Refining a minibinder against a Chloroflexota cyclase domain protein

The target is an adenylate/guanylate cyclase domain-containing protein from a Chloroflexota bacterium, and the sequence used here may cover just one of its domains. The site is a helix face, hydrophobic at one edge and acidic at the other, together with neighboring strands and loops.

Target sequence: MLERSDHNNLLLPGERRQVTMLNSDIAGFSRLSQTMEAEELVGFLNDYFSRMIEVVLEHGGNIDKFQGDGMLVVFGAPNPMSDHAPRALAAARAMIREIDRLNRELVDDGRPAISVGIGLDTGEVVAGHVGSRRRLEFTLIGVPVNNSAYLSKVRPAKVLMSETTRGALPSSDLQPIYQLQVTVTTPD

Starting binder, 64 residues: MFAKDPLSKKITEVQARIFKRKVKENPELKEEYLAQFVKALKAQFNVSKDDKKIIDEMKDIFLR

Predicted starting complex, target first:
């Protein structure tokens, strides 16, 4: 019931859709960034995100936004995707493998490895344009956006999925990998 | 021209490669894949209006 004032903001009708959200977050990034010159930091982030972009898009994800060192990805929008949860999990596994490769390069260069948290949540979002008539922005609105972000920030950094994501997977996809953990979050 | 920064260029390049590969595998679905490619880029870059010039640029990238 905490609606904003209706000045120049319009919530336009959007399409409701079941999706899987993937959110990522570099653990301790604020501290890491303070150890780098600005040009070095930009180079690191561009390389990191370029690798993550390749992996995510190859698995059918669509990148909603980058937020600092974080990345918000949707599987199942704007184009529908019946296997959005298995695809998101496969993407998370591939991201971890690529991060492991990047970390070997960093260590070989005498630099500390990074740890990345990844959160997965499956549920309904509204996909559409939100804002005033003059400043419409495409966005995703729904609980899975916030829950995936929360899960990505759990420490120590790991891959976590919600119960709704686990429930949307075939049994065969639940095989663990070294850096993947399944955590069930009961909705309230 | 819409995708000017390095990450936006990377996204566009990878998406184009992916959908072109899909067309190669299933040529009869070319128009469907083109529509999906445009839809994904419109969402990615907040093309909030049916800007014909920008949409034509997206199609040109896909078709070249």
């Amino acid at each position: 019931m905490l609606e904003r004032s209706d000045h120049n903001n319009l919530l336009l009708p959007g399409e409701r859709r079941q999706v899987t959200m993937l959110n990522s977050d570099i653990a301790g990034f604020s501290r890491l960034s303070q150890t780098m010159e600005a040009e070095e930091l930009v180079g690191f982030l561009n390389d990191y995100f370029s690798r993550m972009i390749e992996v995510v898009l190859e698995h059918g994800g669509n990148i909603d936004k980058f937020q600092g060192d974080g990345m918000l990805v949707v599987f199942g929008a704007p184009n529908p995707m019946s296997d959005h949860a298995p695809r998101a999990l496969a993407a998370a596994r591939a991201m971890i493998r690529e991060i492991d490769r990047l970390n070997r390069e960093l260590v070989d260069d005498g630099r500390p490895a990074i740890s990345v948290g990844i959160g997965l949540d499956t549920g309904e979002v509204v996909a559409g344009h939100v804002g005033s008539r003059r400043r419409l922005e495409f966005t995703l609105i729904g609980v899975p956006v916030n829950n995936s972000a929360y899960l990505s920030k759990v420490r120590p950094a790991k891959v976590l999925m919600s119960e709704t994501t686990r429930g949307a997977l075939p049994s065969s996809d639940l095989q663990p990998i070294y850096q993947l953990q399944v955590t069930v979050t009961t909705p309230d | 021209m819409f995708a000017k920064d390095p990450l936006s260029k990377k996204i566009t390049e990878v998406q184009a490669r992916i959908f072109k590969r899909k067309v190669k595998e299933n040529p009869e679905l070319k128009e469907e894949y083109l529509a999906q490619f445009v839809k994904a880029l419109k969402a990615q870059f907040n093309v909030s209006k049916d800007d014909k010039k920008i949409i034509d640029e997206m199609k040109d990238i896909f078709l070249r």

The binder lays its first helix along target F49, I53, E54, L57, E58 and F66. Its second helix and the following loop meet target I63, P78, N79 and the strand around F138. All structures and changes in binding described here are computed, and none has been checked by experiment. Each step applies one or more swaps to the reference, the best design so far, which is initially the starting binder.

1. Q15→L is strongly disfavored by the calculation. In the first helix, binder Q15 rests against target L57 and hydrogen-bonds to target N62. Leucine keeps the L57 contact but has no polar group to offer N62. The binder shifts, and its Q36 comes away from target N79. A plausible reading is that the amide helps to position the binder at this partly polar spot.

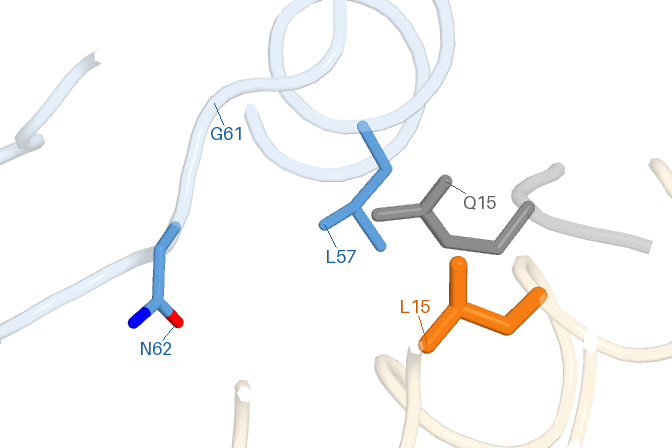
Q15→L beside target L57, G61 and N62, with the old side chain in gray, the new one in orange and target residues in blue. Here and below, any dashes link polar atoms that lie close in one sampled model; some don't hold up in repeat predictions, and the text doesn't count them.

2. The calculation strongly disfavors L7→F + Q36→M + Q44→R + S48→D. Binder F7 touches the same residues as the leucine did, target N46, F49, I53 and F66. However, M36 loses target N79, D48 loses target L136, and R44 keeps the hydrogen bond to the backbone of target I63 without packing against that residue. The pose moves, and the blame cannot be assigned to any one swap.

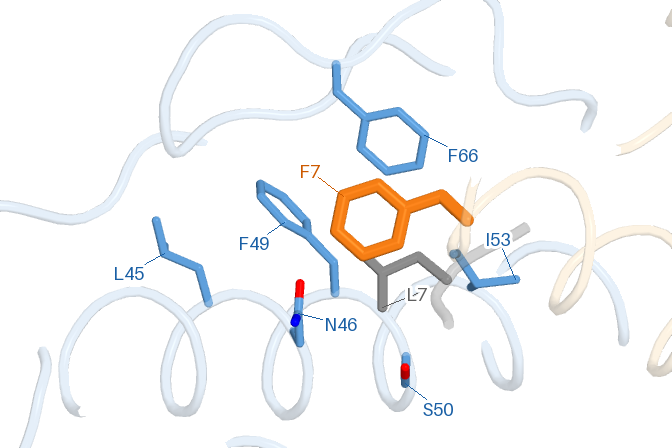
L7→F among target N46, F49, I53 and F66.

3. Q36→E is disfavored, though less severely. Binder Q36, in the second helix, lies against target N79 and makes a backbone hydrogen bond with it. The glutamate makes no lasting contact, and as the binder shifts, its Q15 and K39 lose their hydrogen bonds to target N62 and the P78 backbone. Since the two side chains are similar in size, the added charge may be what unsettles this arrangement.

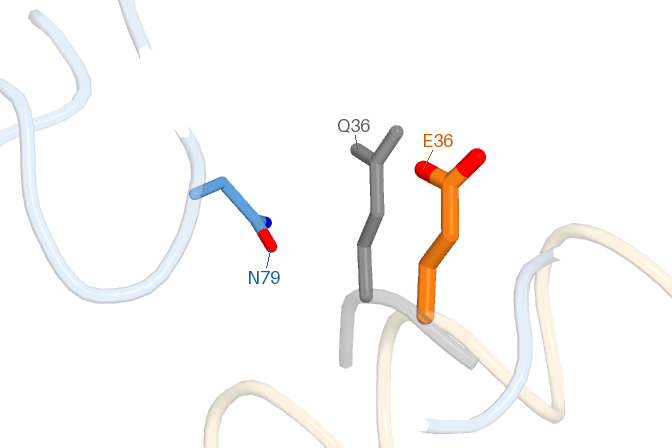
Q36→E next to target N79.

4. S8→A + R21→K + Q36→M + Q44→R is heavily disfavored. Binder S8 has no regular partner in the reference, but R21 forms a salt bridge with target E58, Q36 meets target N79, and Q44 holds target I63. The variant cannot be placed reliably, so its contacts are unknown. It shares M36 and R44 with step 2, which casts suspicion on them without isolating either.

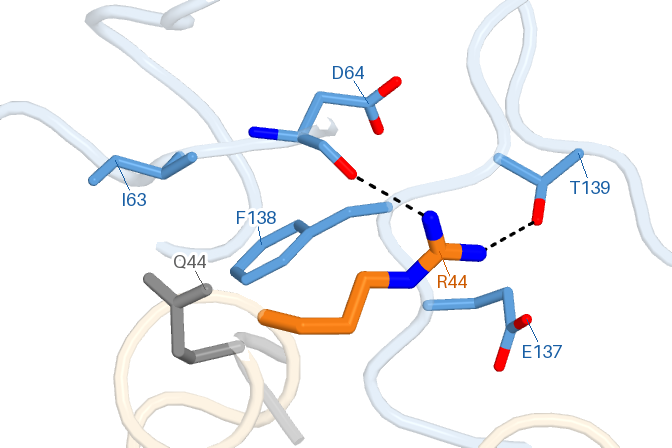
Q44→R near target I63, D64 and F138.

5. With R17→D + R21→E + K39→Y + N46→L, the design is strongly disfavored and has no trustworthy pose. Binder R17 and R21 pair with target E54 and E58 in the reference, so acids here would be expected to turn attraction into repulsion. The other swaps alter binder K39 and N46, which hydrogen-bond to the backbone of target P78 and F138. Charge reversal is a likely culprit, but it is not tested alone.

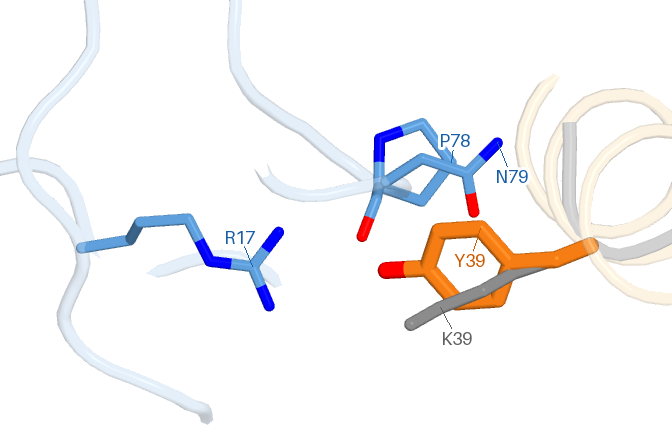
K39→Y near target R17, P78 and N79, with the variant overlaid on the earlier pose.

6. The calculation disfavors K49→P. Neither residue at this binder loop position stays in contact with the target. Elsewhere, binder N46 gains packing on target F138, while Q36 loses its backbone hydrogen bond to target N79. Proline may restrict the loop in a way that carries over to the second helix, though the contacts give no direct explanation.

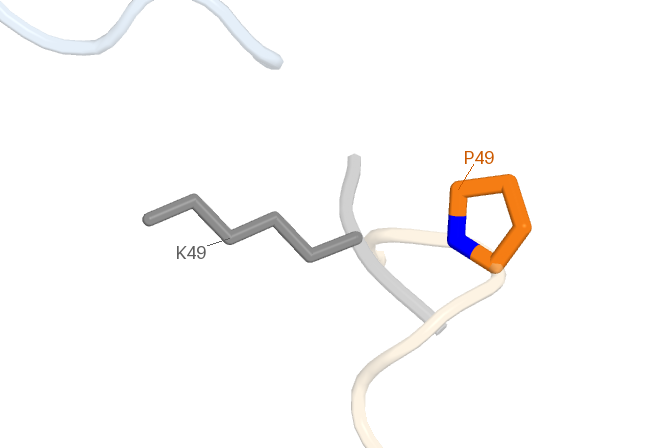
K49→P, with the old binder overlaid on the new pose and no target residue near enough to draw.

7. A40→I is neither favored nor disfavored. Binder A40, in the second helix, only grazes target N62, P78 and N79, whereas the larger isoleucine packs against N62 and P78. There is evidently room for a branched side chain, but the extra contact brings no clear predicted gain here. The starting binder remains the reference.

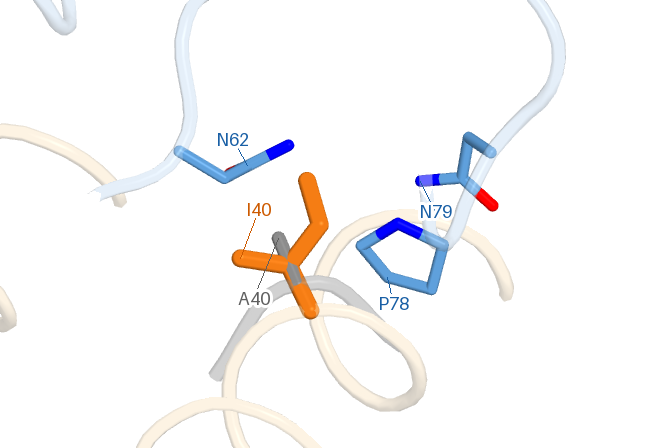
A40→I facing target N62, P78 and N79.

8. I11→R + R21→L + Q36→L + N46→I is strongly disfavored by the calculation, which finds no dependable placement. Binder I11 normally sits among target I53, L57, I63 and F66, where burying a charged arginine should be costly. The other swaps put hydrocarbon in place of the polar residues meeting target E58, N79 and F138. Any of these could contribute.

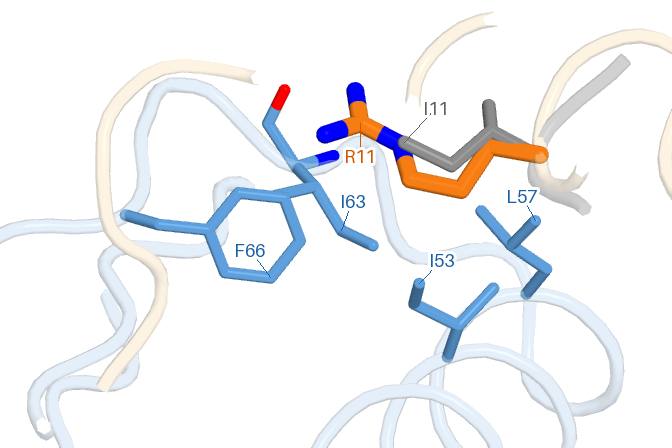
I11→R among target I53, L57, I63 and F66, with the variant overlaid on the earlier pose.

9. L7→N + Q15→L + Q44→A + V47→I is also heavily disfavored, again without a reliable pose. Asparagine puts a polar group where binder L7 covers target F49, I53 and F66. Alanine strips away most of the side chain that meets target I63, while binder V47 only brushes target H129 to begin with. The set includes the leucine already costly in step 1, so it says little about the rest.

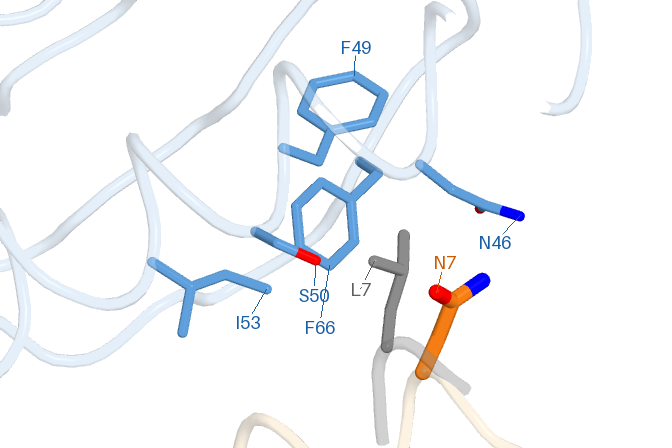
L7→N near target F49, I53 and F66, with the variant overlaid on the earlier pose.

10. M1→S + Q36→E + A40→I + K42→L is favored by the calculation and becomes the reference. Binder I40 packs on target N62 and P78, and this time E36 retains both the packing and the backbone hydrogen bond with target N79. Binder K10 adds packing on target E54, while Q44 loses its packing on target I63. Binder positions 1 and 42 have no persistent target contact before or after. Alone, E36 was disfavored and I40 neutral, so the gain seems to come from the combination or from the swaps outside the interface.

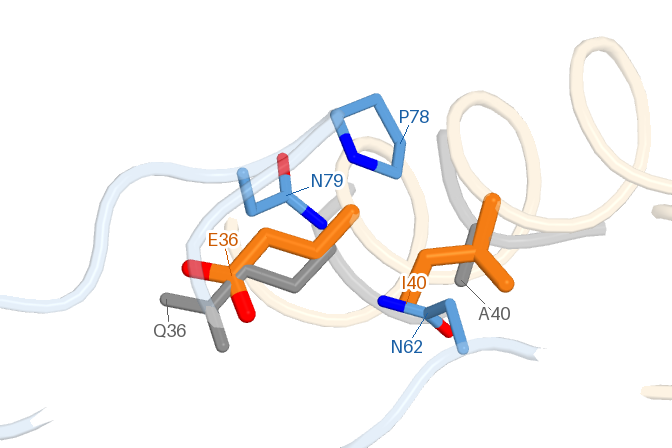
A40→I and Q36→E beside target N62, P78 and N79.

11. The calculation strongly disfavors K10→L, leaving no convincing pose. Binder K10 does two jobs, packing against target I53 and E54 while its amine forms a salt bridge with E54. Leucine can supply hydrocarbon but no charge, which suggests that the ion pair matters.

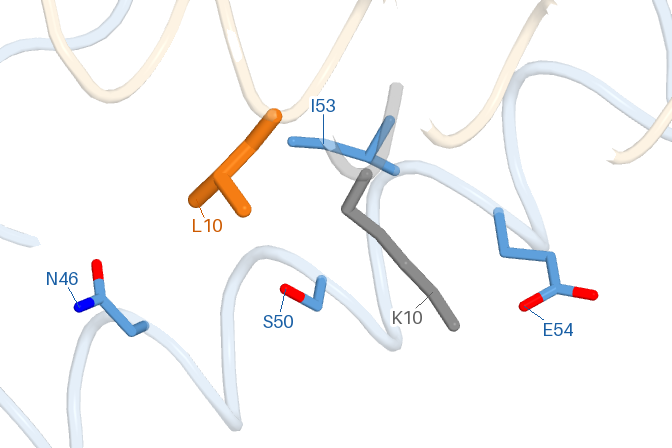
K10→L near target S50, I53 and E54.

12. L7→K + R17→K + R21→K + L42→A is strongly disfavored. The binder adopts a different pose, in which K7 leaves target F49 and I53, still touches F66, and hydrogen-bonds to the backbone of target D64. Binder K17 and K21 keep their positive charge yet lose the arginines' salt bridges to target E54 and E58, and position 42 stays out of contact. Lysine may be a poor substitute for arginine here, or the charge at binder position 7 may displace the whole helix.

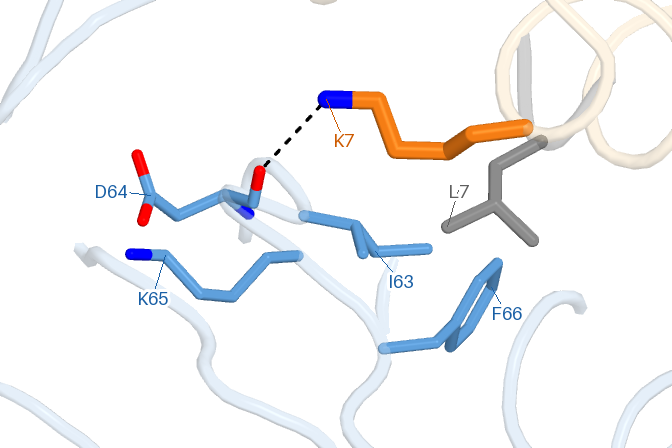
L7→K near target D64 and F66, with the old binder overlaid on the new pose.

13. K10→F is heavily disfavored by the calculation. The ring packs on target S50 and I53, but the salt bridge with E54 is gone. The binder shifts, pulling its L7 off target F49 and I53 and its I11 off target F66. With both an aliphatic and an aromatic replacement faring poorly, the simplest inference is that the lysine's charge helps keep this helix in register.

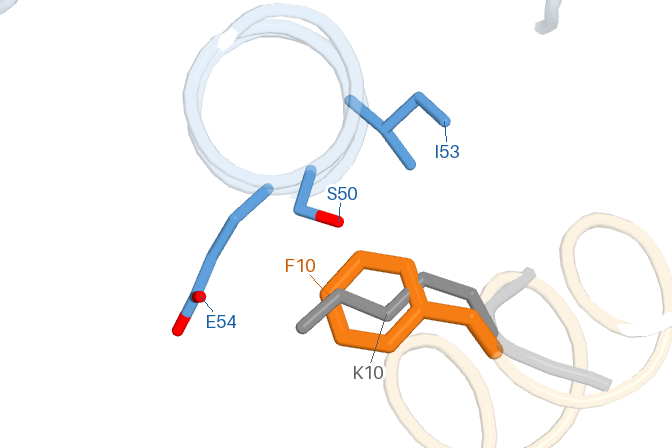
K10→F beside target S50, I53 and E54, with the old binder overlaid on the new pose.

14. I40→A, which restores the starting residue, is strongly disfavored. Packing on target N62 and P78 shrinks to a glancing touch on N62. The pose shifts, and although binder Q44 regains packing on target I63, binder L7 loses target F49 and I53. The isoleucine that made no difference in step 7 thus matters in this background, perhaps by bracing the second helix against the target.

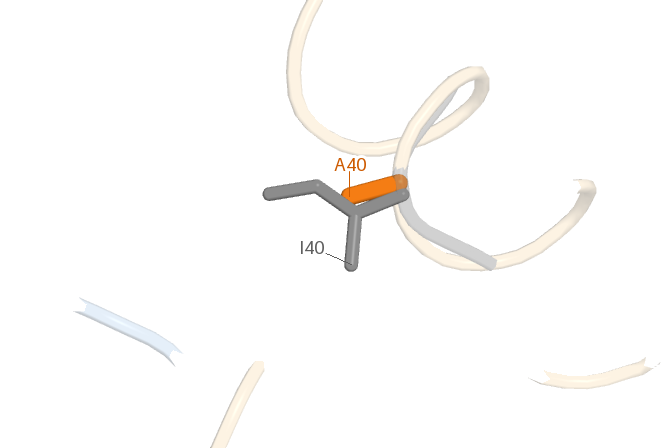
I40→A, with the old binder overlaid on the new pose and no target residue near enough to draw.

15. The calculation favors L29→K, and the swap is carried into a new reference. Binder position 29 lies in the loop between the first two helices and makes no sustained target contact with either side chain. The contacts therefore do not explain the gain. Lysine may simply suit a solvent-facing loop better than leucine.

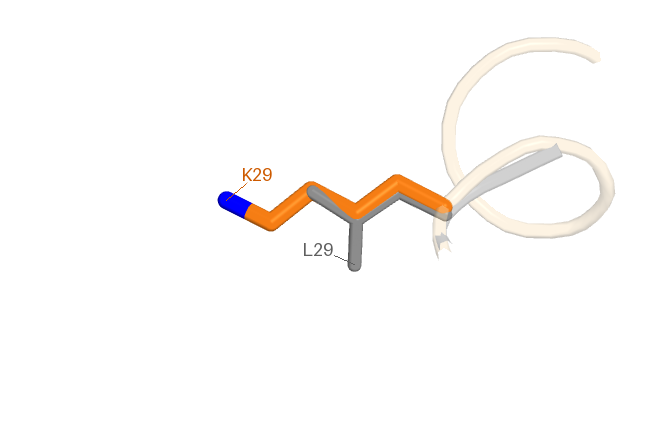
L29→K, with no target residue near enough to draw.

16. R21→P is strongly disfavored. The salt bridge between binder R21 and target E58 disappears, and the binder takes up another pose, with the proline against target P13. Proline removes the charge and also lacks the backbone NH that a helix needs, so either effect could be responsible.

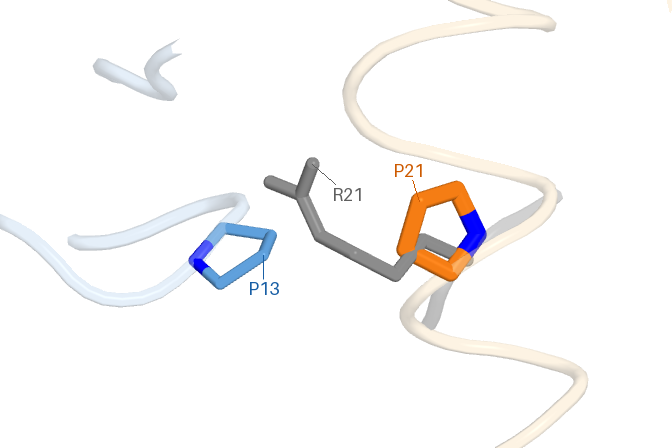
R21→P near target P13, with the old binder overlaid on the new pose.

The best design is the reference from step 15, carrying M1→S + L29→K + Q36→E + A40→I + K42→L. The calculation strongly favors it over the starting binder and models its interface with confidence.

Final sequence: SFAKDPLSKKITEVQARIFKRKVKENPEKKEEYLAEFVKILLAQFNVSKDDKKIIDEMKDIFLR

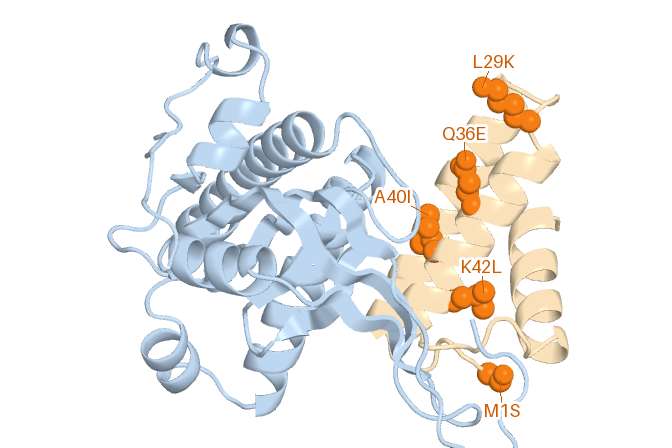
The final complex, with the target in pale blue, the binder in pale orange and the side chains that differ from the start as orange spheres.

On this target, the predictions favor a first helix with hydrophobic and basic residues side by side. Binder L7 and I11 cover target F49, I53, I63 and F66, while V14 and I18 lie on target L57. Next to them, binder K10, R17 and R21 pair with target E54 and E58. The lysine has the clearest support, since the arginines are changed only in groups or to proline. Glutamine is preferred to leucine at binder position 15, although its hydrogen bond to target N62 is absent from the final model.

On the second helix, the predictions favor isoleucine at position 40 against target N62 and P78, at least in the company of E36, L42 and S1. Glutamate at 36, beside target N79, is tolerated in that setting but not on its own. Small A43 fits against target P78 and F138, and polar Q44 and N46 engage the backbone of target I63 and F138. Away from the interface, lysine is preferred at binder position 29.

The predictions argue against hydrophobic replacements for binder K10 and against proline at 21 or 49. More tentatively, because the evidence comes from combined swaps, they also discourage polar or charged residues at binder positions 7 and 11, and acids facing target E54 and E58.